# A nanobody against a Marinomonas Hpt domain

The target was an Hpt domain protein from Marinomonas: MTSTAKQFDYHDFKWRLGENTELMKVVVSEFLNEAYSFLEAIEDEVTAKNWNQVAPLAHKVKGASSEVSSLYLPSLAKKLELAARDELVDEVLLYKADLKKHFDALAEEMRVEFDL

The starting nanobody was: QVQLVESGGGSVQAGGSLRLSCAASGRTFDLFFVAWFRQAPGKERENVAVIYFESGRTYYAESVKGRFTISRDNAKNTVYLQMNSLKPEDTAVYYCAARLPPPDGVPVGLLPVYWGQGTQVTVSS

The site lay mostly on the target's helices. Target Trp15 met the binder's Phe33, Phe37, Val113 and Trp115, while neighboring Arg16 met the binder's Phe33, Asn47 and Tyr52. CDR2 made polar contacts with target Glu34, His59 and Glu67, and CDR3 reached target Asp12, Ser69 and Leu71.

Residues are numbered sequentially along each chain, without an antibody numbering scheme. All structures and effects on binding came from computational modelling, and none was measured. Each step mutated the incumbent, the best design so far, and was judged against it.

## Step 1: Y52S and S55R

With Y52S and S55R, computed binding fell sharply. Binder Tyr52 had hydrogen-bonded to target Arg16 and rested against Arg16 and Glu67, while binder Ser55 had hydrogen-bonded to Glu67. The variant had no reliable pose. Serine probably could not span the tyrosine's space, and arginine may have crowded its site despite the attractive charge.

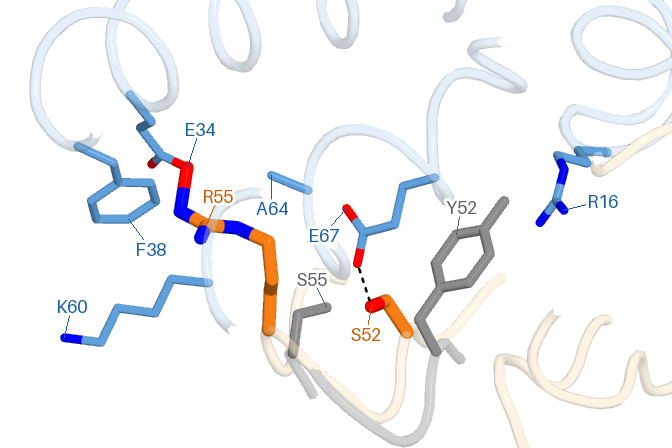
S55R and Y52S near target Arg16, Glu34 and Glu67, with old side chains gray, new ones orange and target residues blue. In every panel, a dashed line is a polar contact in that particular model; some don't hold up in repeat predictions, and the text doesn't count them.

## Step 2: Y52F and G109D

Y52F with G109D was strongly disfavored by the calculation. Phenylalanine kept the ring but lacked the hydroxyl for bonding to target Arg16. In CDR3, Gly109 had grazed target Asp9 and Asp12, which might repel another aspartate. Either mutation could explain why the complex became uncertain.

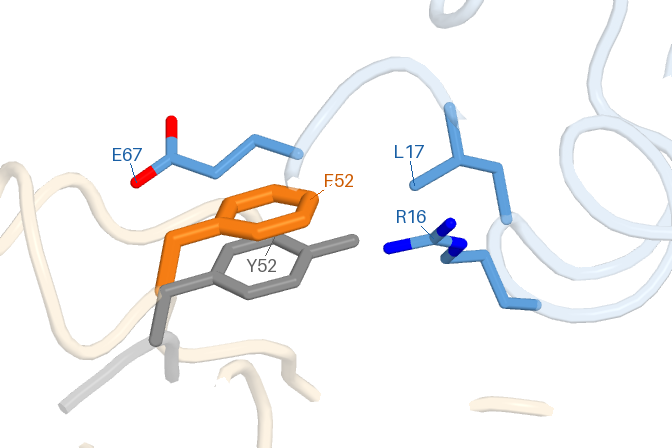
Y52F beside target Arg16, Leu17 and Glu67.

## Step 3: F33I, E54D and S55T

The modelled interface deteriorated severely with F33I, E54D and S55T, leaving no dependable pose. Isoleucine removed the ring lying against target Trp15 and Arg16. Aspartate shortened the side chain that had bonded to target His59, and threonine added a methyl beside the bond to target Glu67. Their separate costs were unresolved.

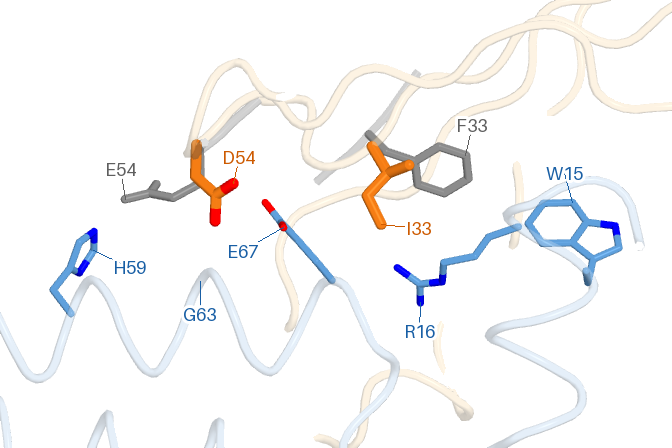
E54D and F33I with target Trp15, Arg16 and His59.

## Step 4: Y59F and V113I

Y59F and V113I together were predicted to be highly damaging. Binder Tyr59 had covered target Leu17, Leu23 and Val27, and binder Val113 had leaned on Trp15. Both replacements seemed suited to hydrophobic surroundings, so the old contacts did not explain the loss of a credible pose.

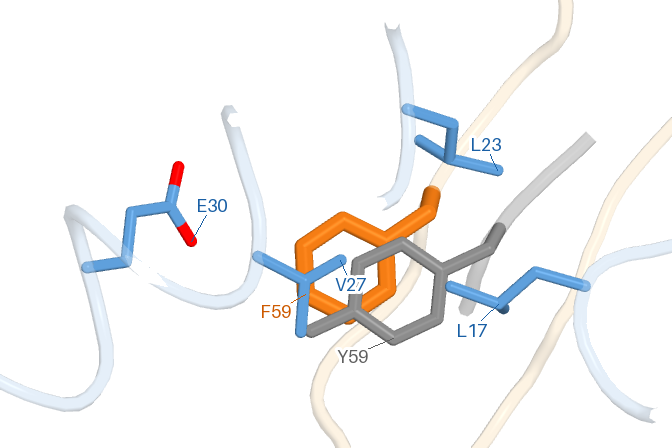
Y59F near target Leu17, Leu23 and Val27.

## Step 5: F32Y, R57T and G105L

The variant carrying F32Y, R57T and G105L was predicted to bind far more weakly and could not be placed reliably. Binder Arg57 had formed salt bridges with target Glu34 and Glu67, which short, neutral threonine could not replace. That was a plausible cause, although the ring against target Ser66 and Glu67 also gained a hydroxyl, and position 105 gained bulk near target Pro74 and Ser75.

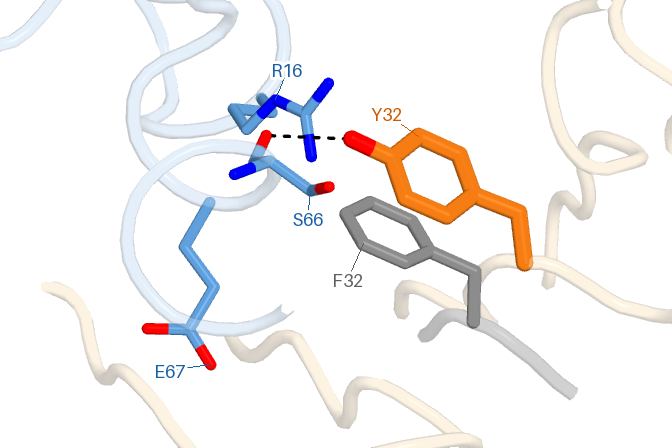
F32Y beside target Arg16, Ser66 and Glu67.

## Step 6: G105T and V113A

Computed binding dropped steeply with G105T and V113A, and again no convincing pose emerged. Alanine offered target Trp15 less surface than valine had, while threonine may have restricted the CDR3 backbone at a former glycine.

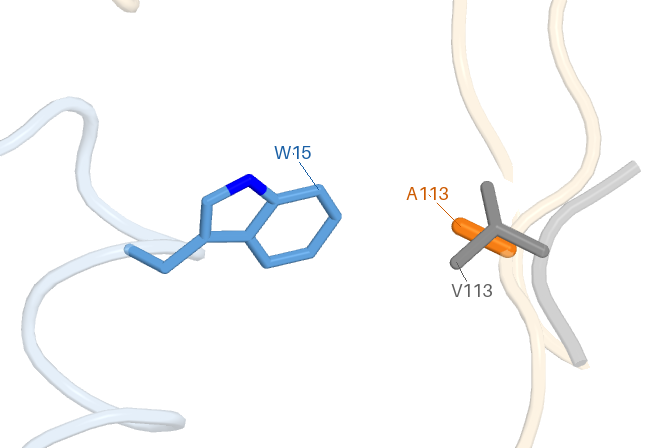
V113A next to target Trp15.

## Step 7: G105A and V108T

G105A with V108T was disfavored, though less severely. Binder Thr108 exchanged valine's contact with target Ser69 for a hydrogen bond to Asp12. Binder Ala105 made no lasting contact, while its neighbor Asp104 reached target Lys78. A new hydrogen bond thus did not ensure a gain, perhaps because polar groups must shed water to form one.

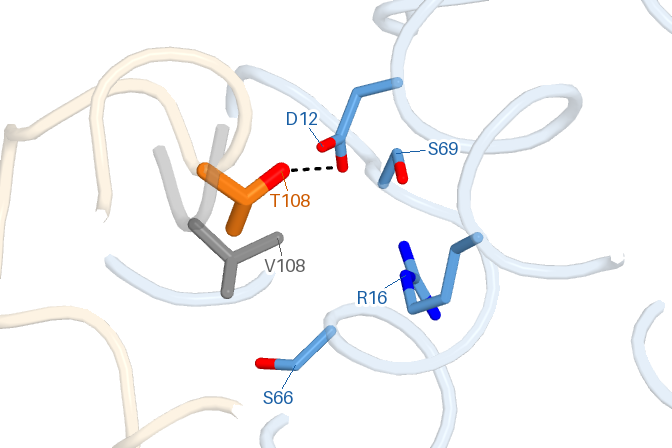
V108T among target Asp12, Arg16, Ser66 and Ser69.

## Step 8: V50I and G105Y

With V50I and G105Y, the modelled interface improved, and the variant became the incumbent. Isoleucine's extra carbon turned a glancing contact with target Arg16 into real packing. Binder Tyr105 lay across target Ser75, Lys78 and Lys79, and binder Asp104 also met Lys78. Arginine and lysine have long nonpolar stems, which plausibly suited both larger side chains.

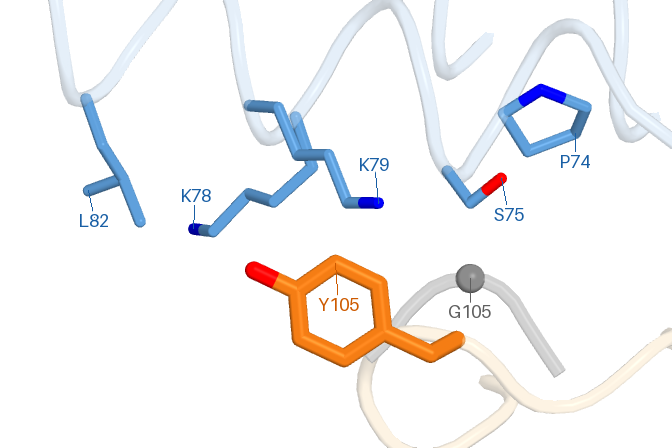
G105Y beside target Ser75, Lys78 and Lys79.

## Step 9: F32I, I50V, R99Y and Y105K

F32I, I50V, R99Y and Y105K were predicted to weaken binding greatly, and the pose became unreliable. The set undid both preceding mutations, put a positive charge near the target's lysines and removed the ring against target Ser66 and Glu67. It also sacrificed binder Arg99's salt bridge to target Asp12. Any relief of repulsion from nearby target Arg16 was apparently insufficient.

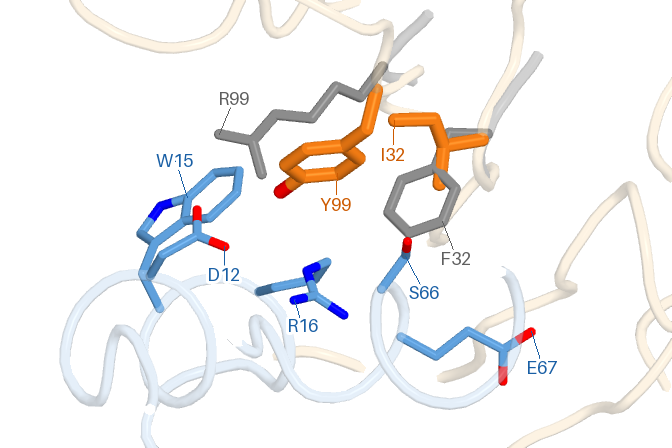
R99Y and F32I laid onto the earlier design's pose, with target Asp12, Trp15, Arg16, Ser66 and Glu67.

## Step 10: V106T, V108P and L110T

V106T, V108P and L110T proved advantageous in the calculation and were carried forward. Binder Pro108 kept the contact with target Ser69 and added Asp9, whereas neither threonine steadily touched the target. Binder Asp104 moved from target Lys78 to Ser75, and Tyr105 gained packing against target Tyr72 and a backbone hydrogen bond to Ser75. Proline may have held CDR3 in a better-fitting shape.

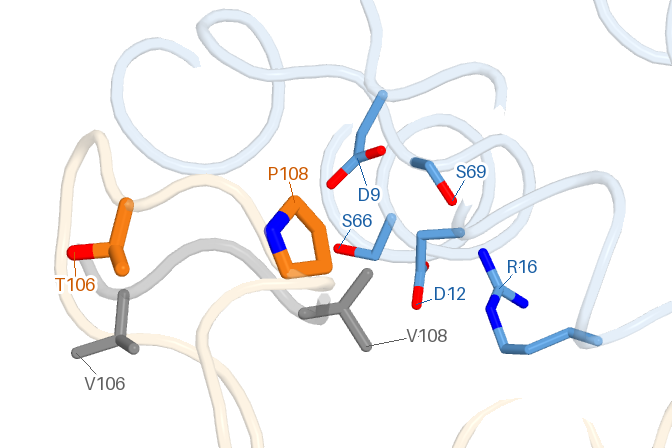
V108P and V106T with target Asp9, Asp12 and Ser69.

## Step 11: F29D and P107I

Computed binding rose with F29D and P107I, giving a new incumbent. Position 29 in CDR1 had no persistent target contact before or after, and Ile107 only brushed target Asp9 and Leu71, as proline had. The contacts did not account for the gain.

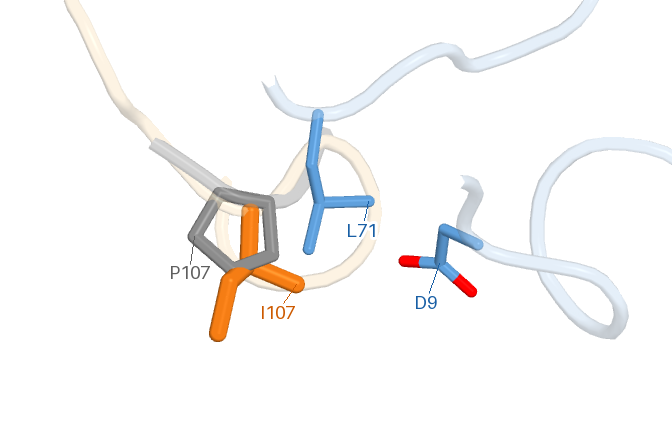
P107I near target Asp9 and Leu71.

## Step 12: R99D and Y105D

The pair R99D and Y105D was predicted to be very damaging. Neither aspartate held a target contact, so the salt bridge to Asp12 disappeared along with the packing on Tyr72, Ser75 and Lys79. The pose shifted, and binder Asp104 and Pro108 lost contacts too. Repulsion between binder Asp99 and target Asp12 may have contributed.

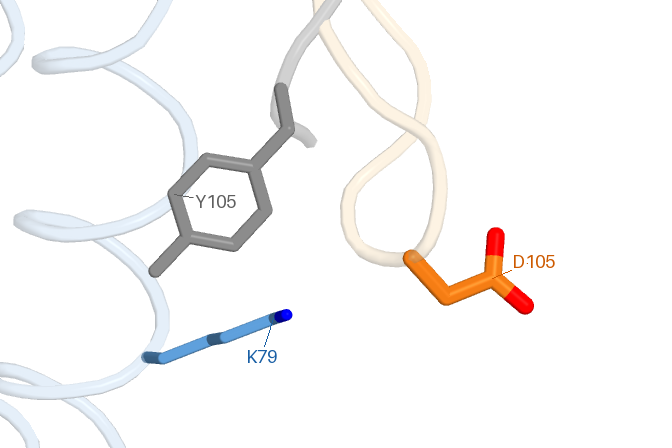
Y105D near target Lys79, with the old binder laid onto the new pose.

## Step 13: I50V, Y105G, T106V and P108V

I50V, Y105G, T106V and P108V, all reversions to starting residues, sent computed binding far down. Binder Val50 only skimmed target Arg16 and Leu17, and Gly105 and Val106 made no steady contact. Pro108 had by now nestled against target Asp9, Asp12, Ser69 and Leu71, but valine merely grazed Asp12 and Ser66. Binder Gly109's backbone bond to target Asp9 and Asp104's salt bridge to target Lys78 also vanished, suggesting a looser CDR3.

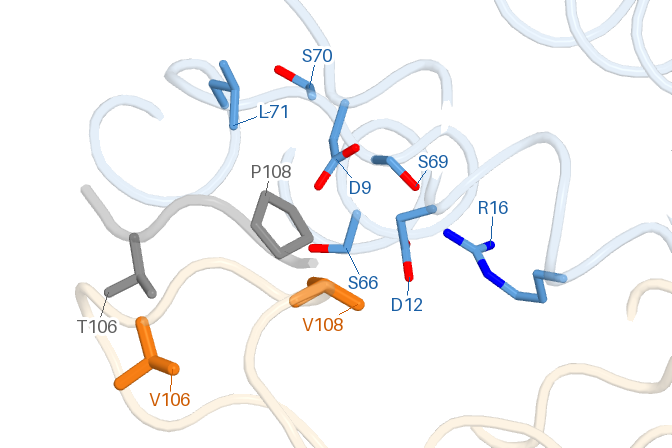
P108V and T106V with target Asp9, Asp12, Ser69 and Leu71.

## Step 14: I50V and P108T

The modelled interface deteriorated greatly with I50V and P108T. Packing against target Arg16 again faded, and binder Thr108 made only faint contact with target Asp12 and Leu71. Binder Tyr105, though retained, lost its backbone bond to target Ser75, and Asp104 lost its hold on Ser75 and Lys78. This supported Ile50, Pro108 or both without separating them.

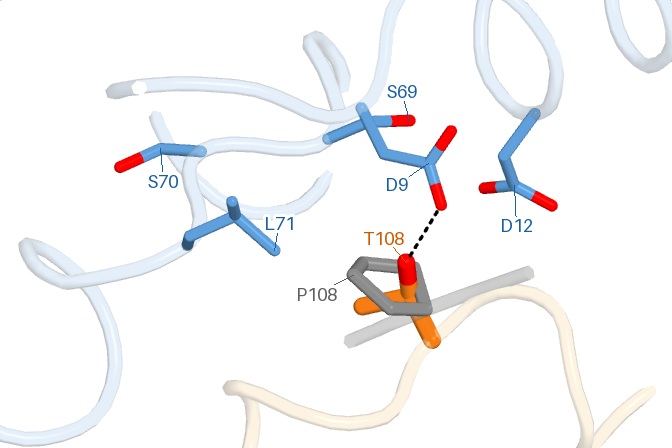
P108T near target Asp9, Asp12, Ser69 and Leu71.

## Step 15: F32L, L100D, Y105G and I107P

The design with F32L, L100D, Y105G and I107P was predicted to bind more tightly and became the incumbent. Binder Gly105 gave up tyrosine's contacts but formed a backbone-to-backbone hydrogen bond with target Leu71, and Pro107 settled against Asp9 and Leu71. Binder Leu32 kept the contact with target Ser66 but not Glu67, and position 100 remained out of steady contact.

Elsewhere, binder Tyr52 traded packing on target Arg16 for a bond to the Glu67 backbone. Binder Arg99 met target Trp15 and no longer crowded Arg16, although Asp104 lost its salt bridge to target Lys78. Unlike in step 13, Gly105 was accompanied by Ile50 and two CDR3 prolines, so its value probably depended on the surrounding loop.

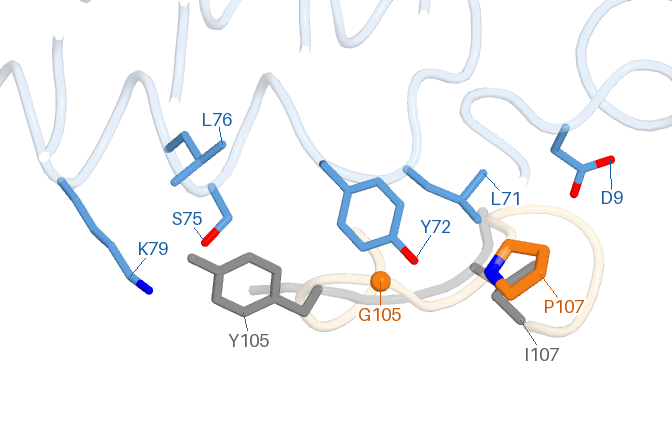
Y105G and I107P with target Asp9, Leu71, Tyr72 and Ser75.

## The final design

Step 15 gave the best design overall: QVQLVESGGGSVQAGGSLRLSCAASGRTDDLLFVAWFRQAPGKERENVAIIYFESGRTYYAESVKGRFTISRDNAKNTVYLQMNSLKPEDTAVYYCAARDPPPDGTPPGTLPVYWGQGTQVTVSS

It carried F29D, F32L, V50I, L100D, V106T, V108P and L110T. Its interface was modelled with confidence, and its predicted binding was far better than at the start.

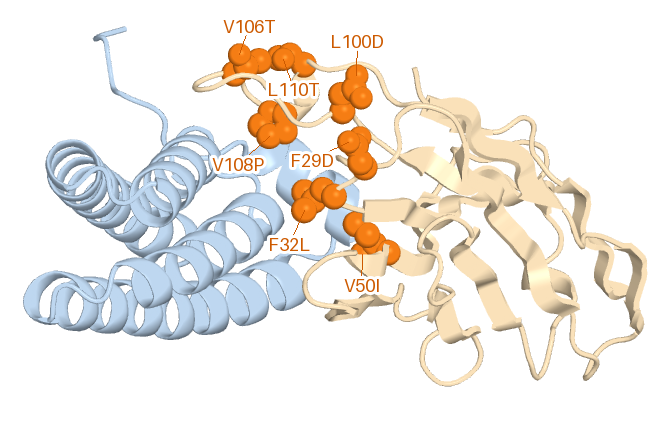
The final complex, with the target pale blue, the binder pale orange and side chains that differ from the start as orange spheres.

## What the target wants from a binder

The predictions favored hydrophobic cover for target Trp15 and Arg16, supplied by binder Phe33, Phe37, Ile50, Val113 and Trp115, with Tyr59 over the nearby nonpolar patch. They also favored keeping the polar partners: binder Tyr52 for target Arg16 and Glu67, Glu54 for His59, Ser55 for Glu67, Arg57 for Glu34 and Glu67, and Arg99 for Asp12.

In CDR3, the preferred design placed prolines at 107 and 108 against the target's loops, and glycines at 105 and 109 made backbone bonds to target Leu71 and Asp9. Tyrosine at 105 and isoleucine at 107 also served in an earlier context.

The calculations argued against removing either bridging arginine, returning to valine at 50, replacing Pro108, or making even conservative changes at 33, 52, 54, 55, 59 and 113. Because every step combined mutations, these preferences were inferred from groups, and no single residue's contribution was established.